Substitutions in a nanobody directed at a metal-sulfur cluster biosynthetic enzyme

The target, a Weissella enzyme or one domain of it: MLLRAEIAARLATVEDPELRCDIVALGLIYNIEVVNQQAIITLTWTMLGCPLTDLLEKRIRRAVLASSAIELVAFRVVWTPRWHKDMMTPYAKMLLGVK

The starting nanobody: EVQLQASGGGLVQAGGSLRLSCAASGRDVSTELMAWFRQAPGKEREFVTAINWRGDNTSYTDSVKGRFTISRDNAKNTVYLEMNSLKPEDTAVYYCATNNWLGTPGRSDESEYDYWGQGTQVTVSS

Predicted structure:
Amino acid sequence: MLLRAEIAARLATVEDPELRCDIVALGLIYNIEVVNQQAIITLTWTMLGCPLTDLLEKRIRRAVLASSAIELVAFRVVWTPRWHKDMMTPYAKMLLGVK
Amino acid sequence: EVQLQASGGGLVQAGGSLRLSCAASGRDVSTELMAWFRQAPGKEREFVTAINWRGDNTSYTDSVKGRFTISRDNAKNTVYLEMNSLKPEDTAVYYCATNNWLGTPGRSDESEYDYWGQGTQVTVSS
Repeated sequence: MLLRAEIAARLATVEDPELRCDIVALGLIYNIEVVNQQAIITLTWTMLGCPLTDLLEKRIRRAVLASSAIELVAFRVVWTPRWHKDMMTPYAKMLLGVK
Repeated sequence: EVQLQASGGGLVQAGGSLRLSCAASGRDVSTELMAWFRQAPGKEREFVTAINWRGDNTSYTDSVKGRFTISRDNAKNTVYLEMNSLKPEDTAVYYCATNNWLGTPGRSDESEYDYWGQGTQVTVSS
């Protein structure tokens, strides 16, 4: 399994605490890059100023650092492309009652 | 060196079916967004469909919904496009493309894709 795919699987264990759905299924993780044992996580939020972002970043860091191949985690928060509900998997849409 | 080899095109009668393949080499695309675009003579290249890295989220342009199905086999580093109920309007060179984003299957702008295949010709006769 690629290291990138392992990191994506670990990110899929991290749930948004309000939605109780993992952040990968929600479409919040746009990219994962690994450079010299640093994981660079490109992600977005559904709204600017979400009060839970620090908690989620802490949980993401913990999940990714569980990999012995990763020593550092960096976040790249982006707003382009703008998050849209269609970025959720069909499973996540069904779980949350989104059409 | 990254290569996306598209194949499976050909000449088919209207109402017929074709299955396109895009095999990647020199790059593992199993964690990447994969897409098909097409370009008809005299027209700009247009988005057809995309599939996220796990294969559990897909997007289709309206004109192909219900007729085309994208799928992937990450063990073979390959993406497929099953095309049914083909129309003369589907005549085009079909290109597969990828970028290193995990998955927003609605990414329809060709400038967002970093690697492109050479394409395979699909011709649908009436």

Numbering is sequential along each chain, rather than by an antibody scheme. The site on the target took in helical residues such as Arg4, Ala5, Ala8, Asp86 and Met87, a strand bearing Tyr30, Asn31 and Ile32, and loop residues including Pro81, Met88 and Thr89. Every structure and effect described here was computed, and none was measured. Each variant was compared with the parent sequence, meaning the best design up to that point. Initially this was the starting nanobody, which could not be placed reliably on the target.

The first variant put leucine in place of Trp101 and glycine in place of Thr104, both in the nanobody's CDR3 loop. It was expected to be a weaker binder. Both side chains shrank, but with neither design reliably placed, no contact could account for the decline.

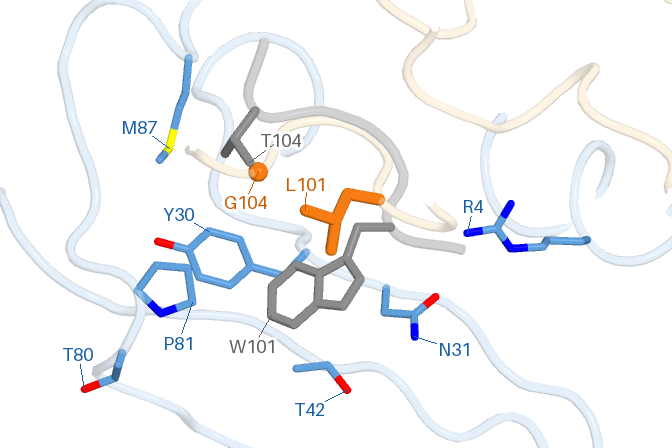
Leu101 and Gly104 near target Tyr30, Asn31 and Met87, with old side chains gray, new ones orange and target residues blue. In every panel, a dashed line is a polar contact in that particular model; the description keeps to bonds found in a majority of the models.

Methionine in place of Thr31 (CDR1), leucine in place of Asn57 (CDR2) and tyrosine in place of Arg107 (CDR3) gave a variant expected to bind more weakly. Polar side chains became more hydrophobic in all three loops, yet the binding position stayed uncertain.

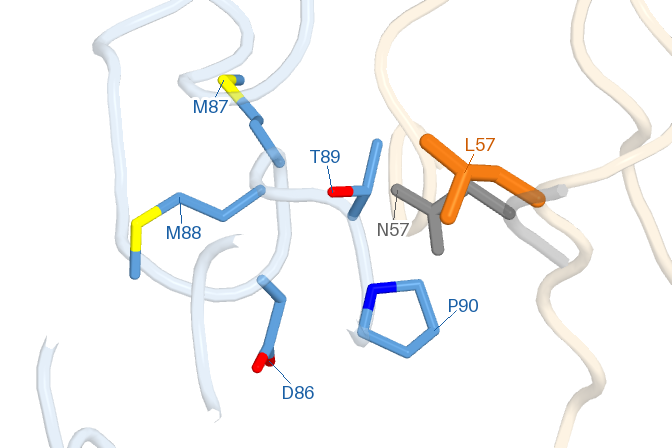
Leucine in place of Asn57, with target Asp86, Met87 and Met88.

With glycine in place of Leu33 in CDR1, and leucine in place of both Trp101 and Gly106, expected binding was about unchanged. A pose did emerge, with Leu101 resting against target Asn31, though Gly33 and Leu106 made no lasting contact. The parent sequence was retained.

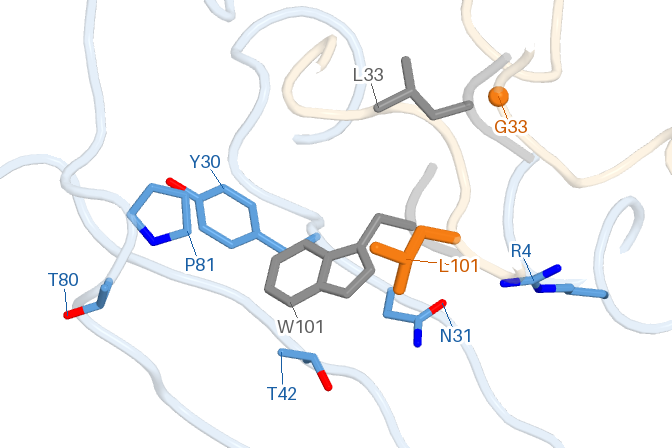
Leu101 and Gly33, with target Arg4, Tyr30 and Asn31.

Another variant had glycine in place of both Leu33 and Thr104, and aspartate in place of Glu112 in CDR3. It was expected to be neither a stronger nor a weaker binder and was not kept. Of the three new residues, only Gly104 reached the target, grazing its Gly27 and Met87. Both variants with Gly33 had acquired a pose, hinting that this position influenced loop shape.

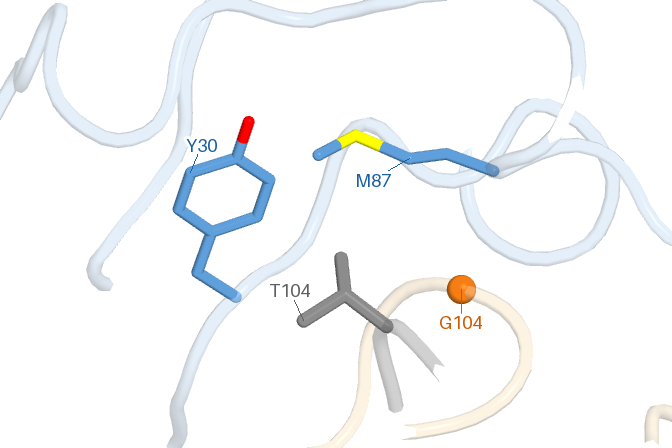
Glycine in place of Thr104, with target Tyr30 and Met87.

Glutamate in place of Thr31, phenylalanine in place of Asn100 and valine in place of Gly103 made for a weaker expected binder. The substitutions added charge to CDR1 and bulk to CDR3, but there was no trustworthy pose in which to judge either.

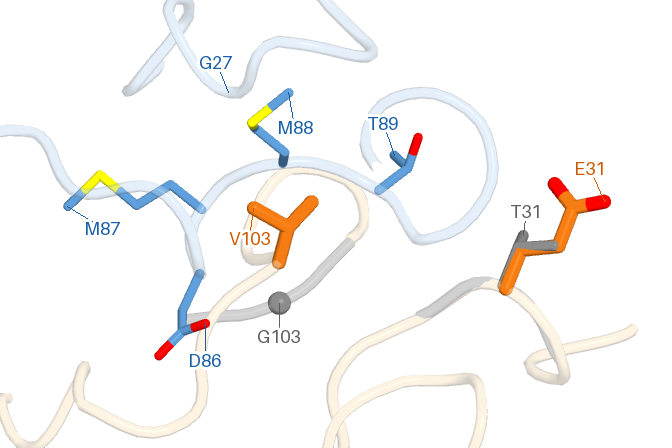
Glu31 and Val103 with target Gly27, Asp86 and Met87, the old binder overlaid on the new pose.

A variant with tyrosine in place of Glu32, glycine in place of Asn100 and proline in place of Glu110 was expected to be a stronger binder, and it became the parent sequence. The nanobody now took up a definite position. Tyr32 in CDR1 lay against target Arg4, and the backbone of Gly100 in CDR3 hydrogen-bonded to the same arginine, while Pro110 had no steady partner. An aromatic ring suits arginine's flat, charged end, and glycine may have let the backbone approach, although the gain belonged to the three substitutions together.

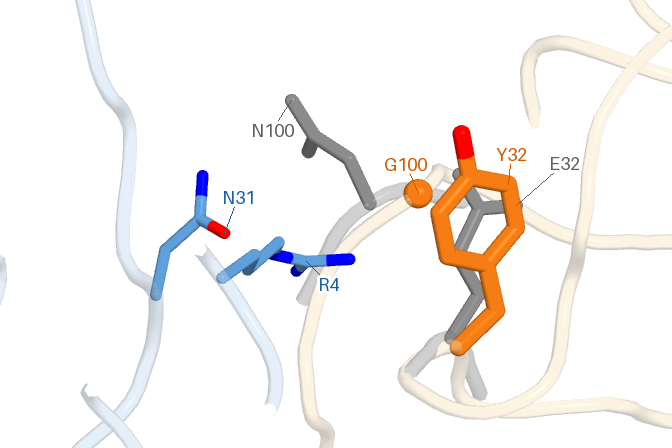
Gly100 and Tyr32, with target Arg4 and Asn31.

On this parent sequence, glycine in place of Leu33, aspartate in place of Asn99 (CDR3) and leucine in place of Trp101 produced a variant expected to bind more weakly. The pose became unreliable. Leu33 and Asn99 had made no consistent contact, whereas Trp101 had pressed against target Tyr30 and Asn31, so losing its broad ring was a plausible cause.

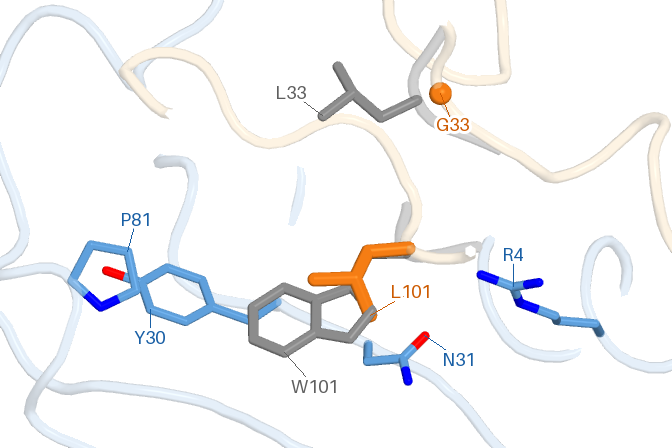
Leu101 and Gly33, with target Tyr30, Asn31 and Pro81.

Tryptophan in place of Thr31, with histidine in place of Gly103, was expected to make a much weaker binder. Thr31 had hydrogen-bonded to target Arg4 through both backbone and side chain, and had nestled against that residue and target Ala5. Gly103 had only brushed target Tyr30. The variant had no dependable pose, perhaps because rings crowded places that suited small residues.

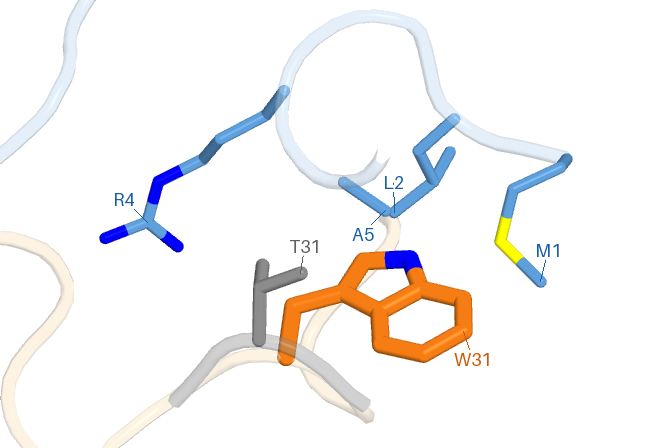
Tryptophan in place of Thr31, overlaid on the parent's pose with target Arg4 and Ala5.

Next came asparagine in place of Arg54 in CDR2, aspartate in place of Asn99 and leucine in place of Trp101. A much weaker binder was expected, and the placement was again uncertain. Arg54 had merely skimmed target Ala12 and Val24, so the main contact given up was that of Trp101 with the target's strand.

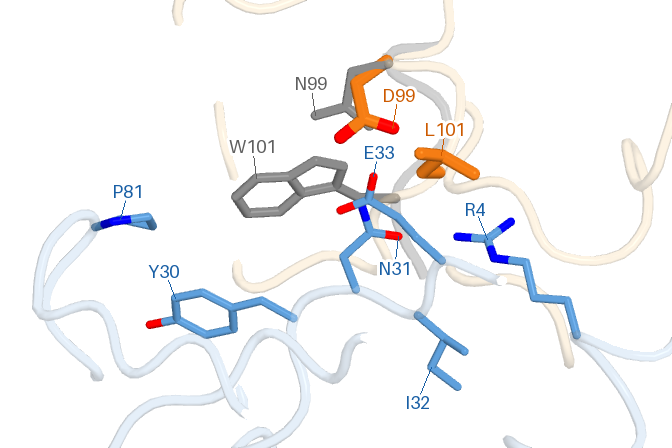
Leu101 and Asp99, overlaid on the parent's pose with target Arg4, Tyr30 and Asn31.

Expected binding fell sharply with glutamine in place of Tyr32, asparagine in place of Asp56 and valine in place of Asn57. In the parent sequence, Asn57 had hydrogen-bonded to the backbone of target Met87 and Met88 and leaned on target Thr89 and Pro90, which Asp56 just reached. Valine's side chain cannot form hydrogen bonds, and glutamine offered no ring to target Arg4. Either loss could have unsettled the pose.

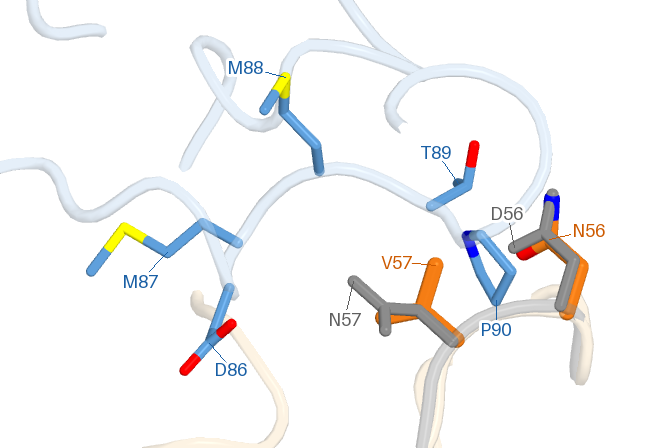
Val57 and Asn56, overlaid on the parent's pose with target Met87, Met88, Thr89 and Pro90.

Glycine in place of Leu33 and aspartate in place of Asn99 gave a variant expected to be a much stronger binder, and both were carried into a new parent sequence. Neither position held a steady contact before or after, so the effect was probably indirect, through loop shape. Asn57 gained a hydrogen bond to the backbone of target Asp86, Leu102 settled against target Tyr30, and Pro105 against target Met87. Packing was lost between Asp28 and target Leu2, and between Asn57 and target Thr89. The seventh variant had differed from this one only by leucine in place of Trp101, which isolated the tryptophan's value in this background.

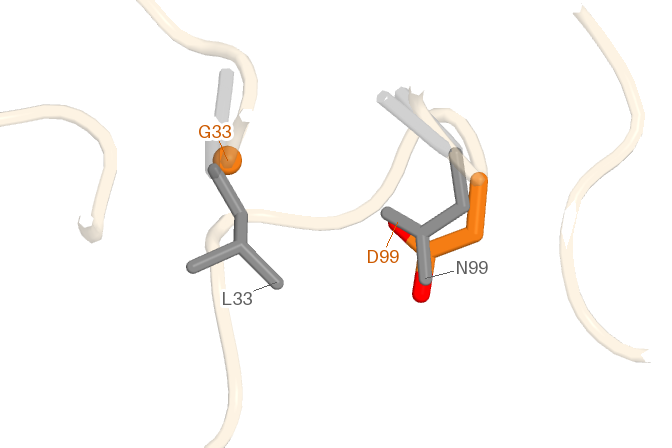
Gly33 and Asp99, with no target residue close enough to be drawn.

The variant carrying aspartate in place of Tyr32, leucine in place of Trp101 and aspartate in place of Glu112 was expected to be a far weaker binder. Glu112 had made no stable contact, but Tyr32 had covered target Arg4, and Trp101 had spanned target Tyr30, Asn31 and Pro81. With both rings gone, no reliable pose remained, even though aspartate can in principle pair with arginine.

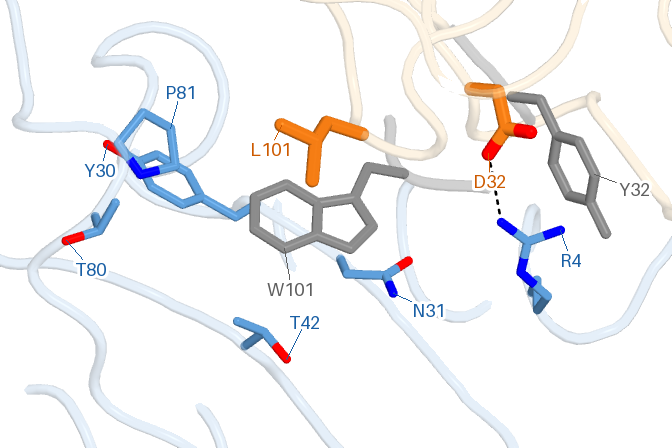
Leu101 and Asp32, with target Arg4, Tyr30, Asn31 and Pro81.

A stronger binder was expected from asparagine in place of Arg54, glycine in place of Thr104 and arginine in place of Asp109 in CDR3. This variant became the parent sequence, although its contacts did not explain the gain. Positions 54 and 109 had no steady partner in either design, and Gly104 gave up the threonine's packing against target Tyr30 and Met87. Thr31 also stopped packing against target Ala5, as did Pro105 against target Met87.

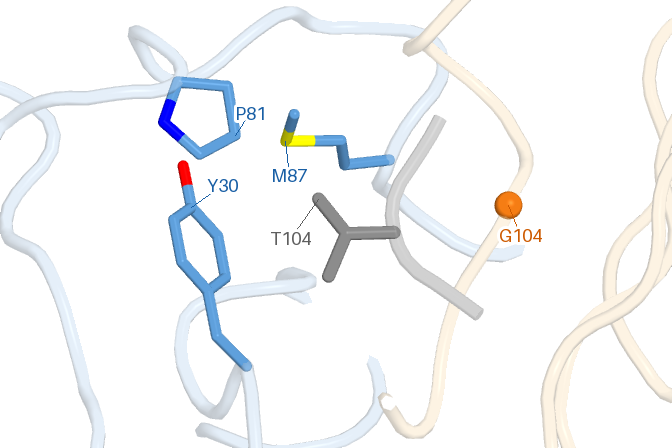
Glycine in place of Thr104, with target Tyr30, Pro81 and Met87.

Arginine in place of Asp28 and phenylalanine in place of Ser30, both in CDR1, together with lysine in place of Gly100, left a much weaker expected binder. Ser30 had no regular contact, but Asp28 had lain against target Arg4 and the Gly100 backbone had bonded to it. Two new positive charges beside that arginine may have repelled it, which would fit the loss of a clear pose.

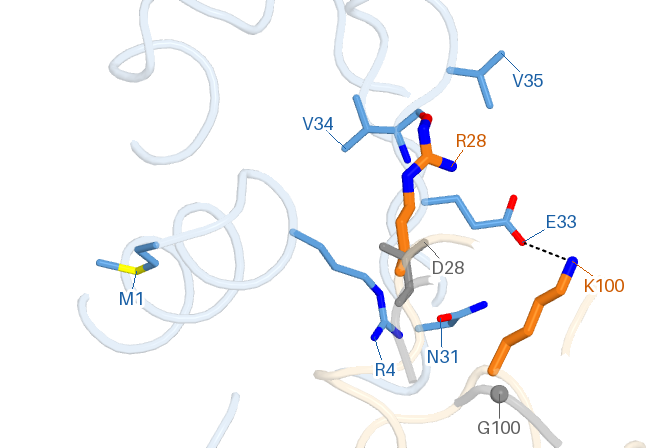
Arg28 and Lys100, with target Arg4, Asn31 and Glu33.

With tryptophan in place of Ser30, arginine in place of Pro105 and tyrosine in place of Gly106, the nanobody was expected to bind far more weakly. Its position became uncertain. Pro105 and Gly106 had only skirted target Asp86 and Met87, with Gly106 also near target His84. So little contact was at stake that crowding or a distorted CDR3 seemed likelier explanations.

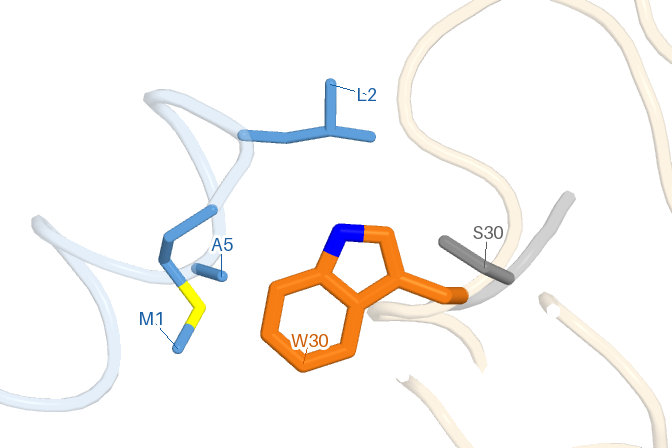
Tryptophan in place of Ser30, with target Met1, Leu2 and Ala5.

Aspartate in place of Tyr32, asparagine in place of Asp99 and leucine in place of Trp101 were expected to yield a much weaker binder. As in the twelfth variant, ring contacts with target Arg4, Tyr30, Asn31 and Pro81 were removed and the pose was lost. Reverting position 99, which had no steady contact, may have added to the cost.

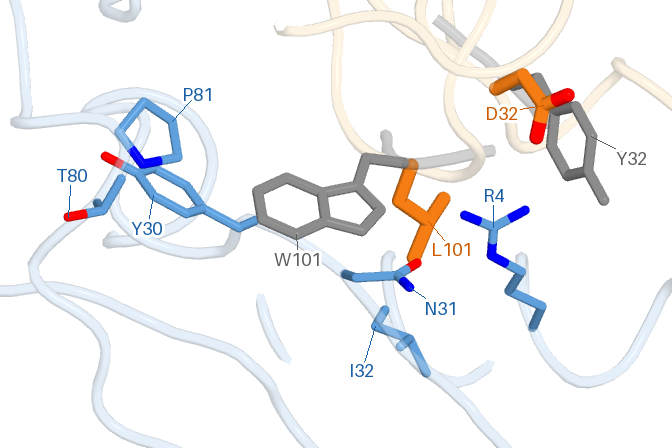
Leu101 and Asp32, overlaid on the parent's pose with target Arg4, Tyr30 and Asn31.

A variant with isoleucine in place of Thr31, histidine in place of Tyr32 and glutamine in place of Glu112 was expected to be a much weaker binder. Isoleucine lacks the hydroxyl with which Thr31 had bonded to target Arg4, and histidine offers that arginine a smaller ring than Tyr32 had. Glu112 had only grazed target Pro81, so the CDR1 substitutions were the likelier reason that no firm pose was found.

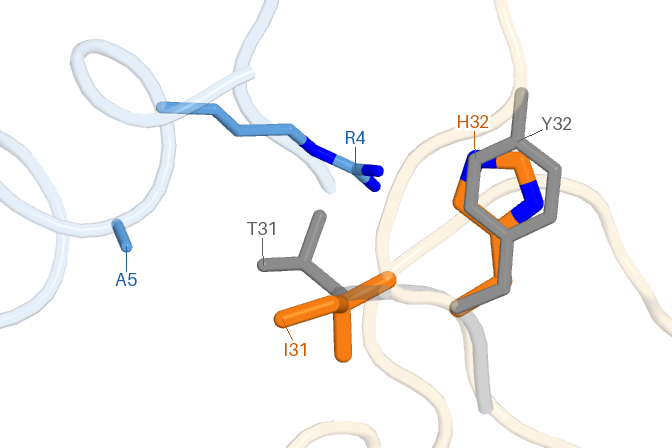
Ile31 and His32, overlaid on the parent's pose with target Arg4 and Ala5.

The best design overall was the thirteenth variant: EVQLQASGGGLVQAGGSLRLSCAASGRDVSTYGMAWFRQAPGKEREFVTAINWNGDNTSYTDSVKGRFTISRDNAKNTVYLEMNSLKPEDTAVYYCATDGWLGGPGRSRPSEYDYWGQGTQVTVSS

It carried Tyr32, Gly33, Asn54, Asp99, Gly100, Gly104, Arg109 and Pro110. Its interface was predicted with confidence, and it was expected to be a much stronger binder than the starting nanobody.

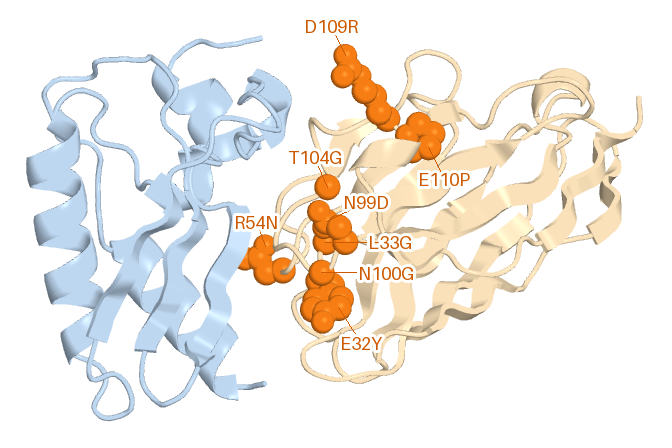
The whole final complex, with the target pale blue, the binder pale orange and side chains that differ from the start as orange spheres.

The predictions favored a binder that surrounded target Arg4, using an acidic Asp28, a small hydrogen-bonding Thr31, an aromatic Tyr32 and the backbone of Gly100. Along the target's strand they favored large hydrophobic side chains: Trp101 against target Tyr30, Asn31 and Pro81, and Leu102 against target Tyr30 to Ile32, with a backbone-to-backbone hydrogen bond to that tyrosine. The target's backbone from Asp86 to Met88 suited the polar amide of Asn57. Trp53 packed against target Ala5 and Ala8, and Arg107 against target Pro81 and Met87, though neither was varied once a pose was established. Away from direct contact, Gly33 and Asp99 were favored as a pair.

The predictions disfavored shrinking Trp101 to leucine. They also weighed against replacing Thr31, Tyr32 or Asn57, bringing positive charge near target Arg4, and adding bulk at binder positions 30, 100, 103 or 105, although those lessons rested on combined substitutions and were less certain.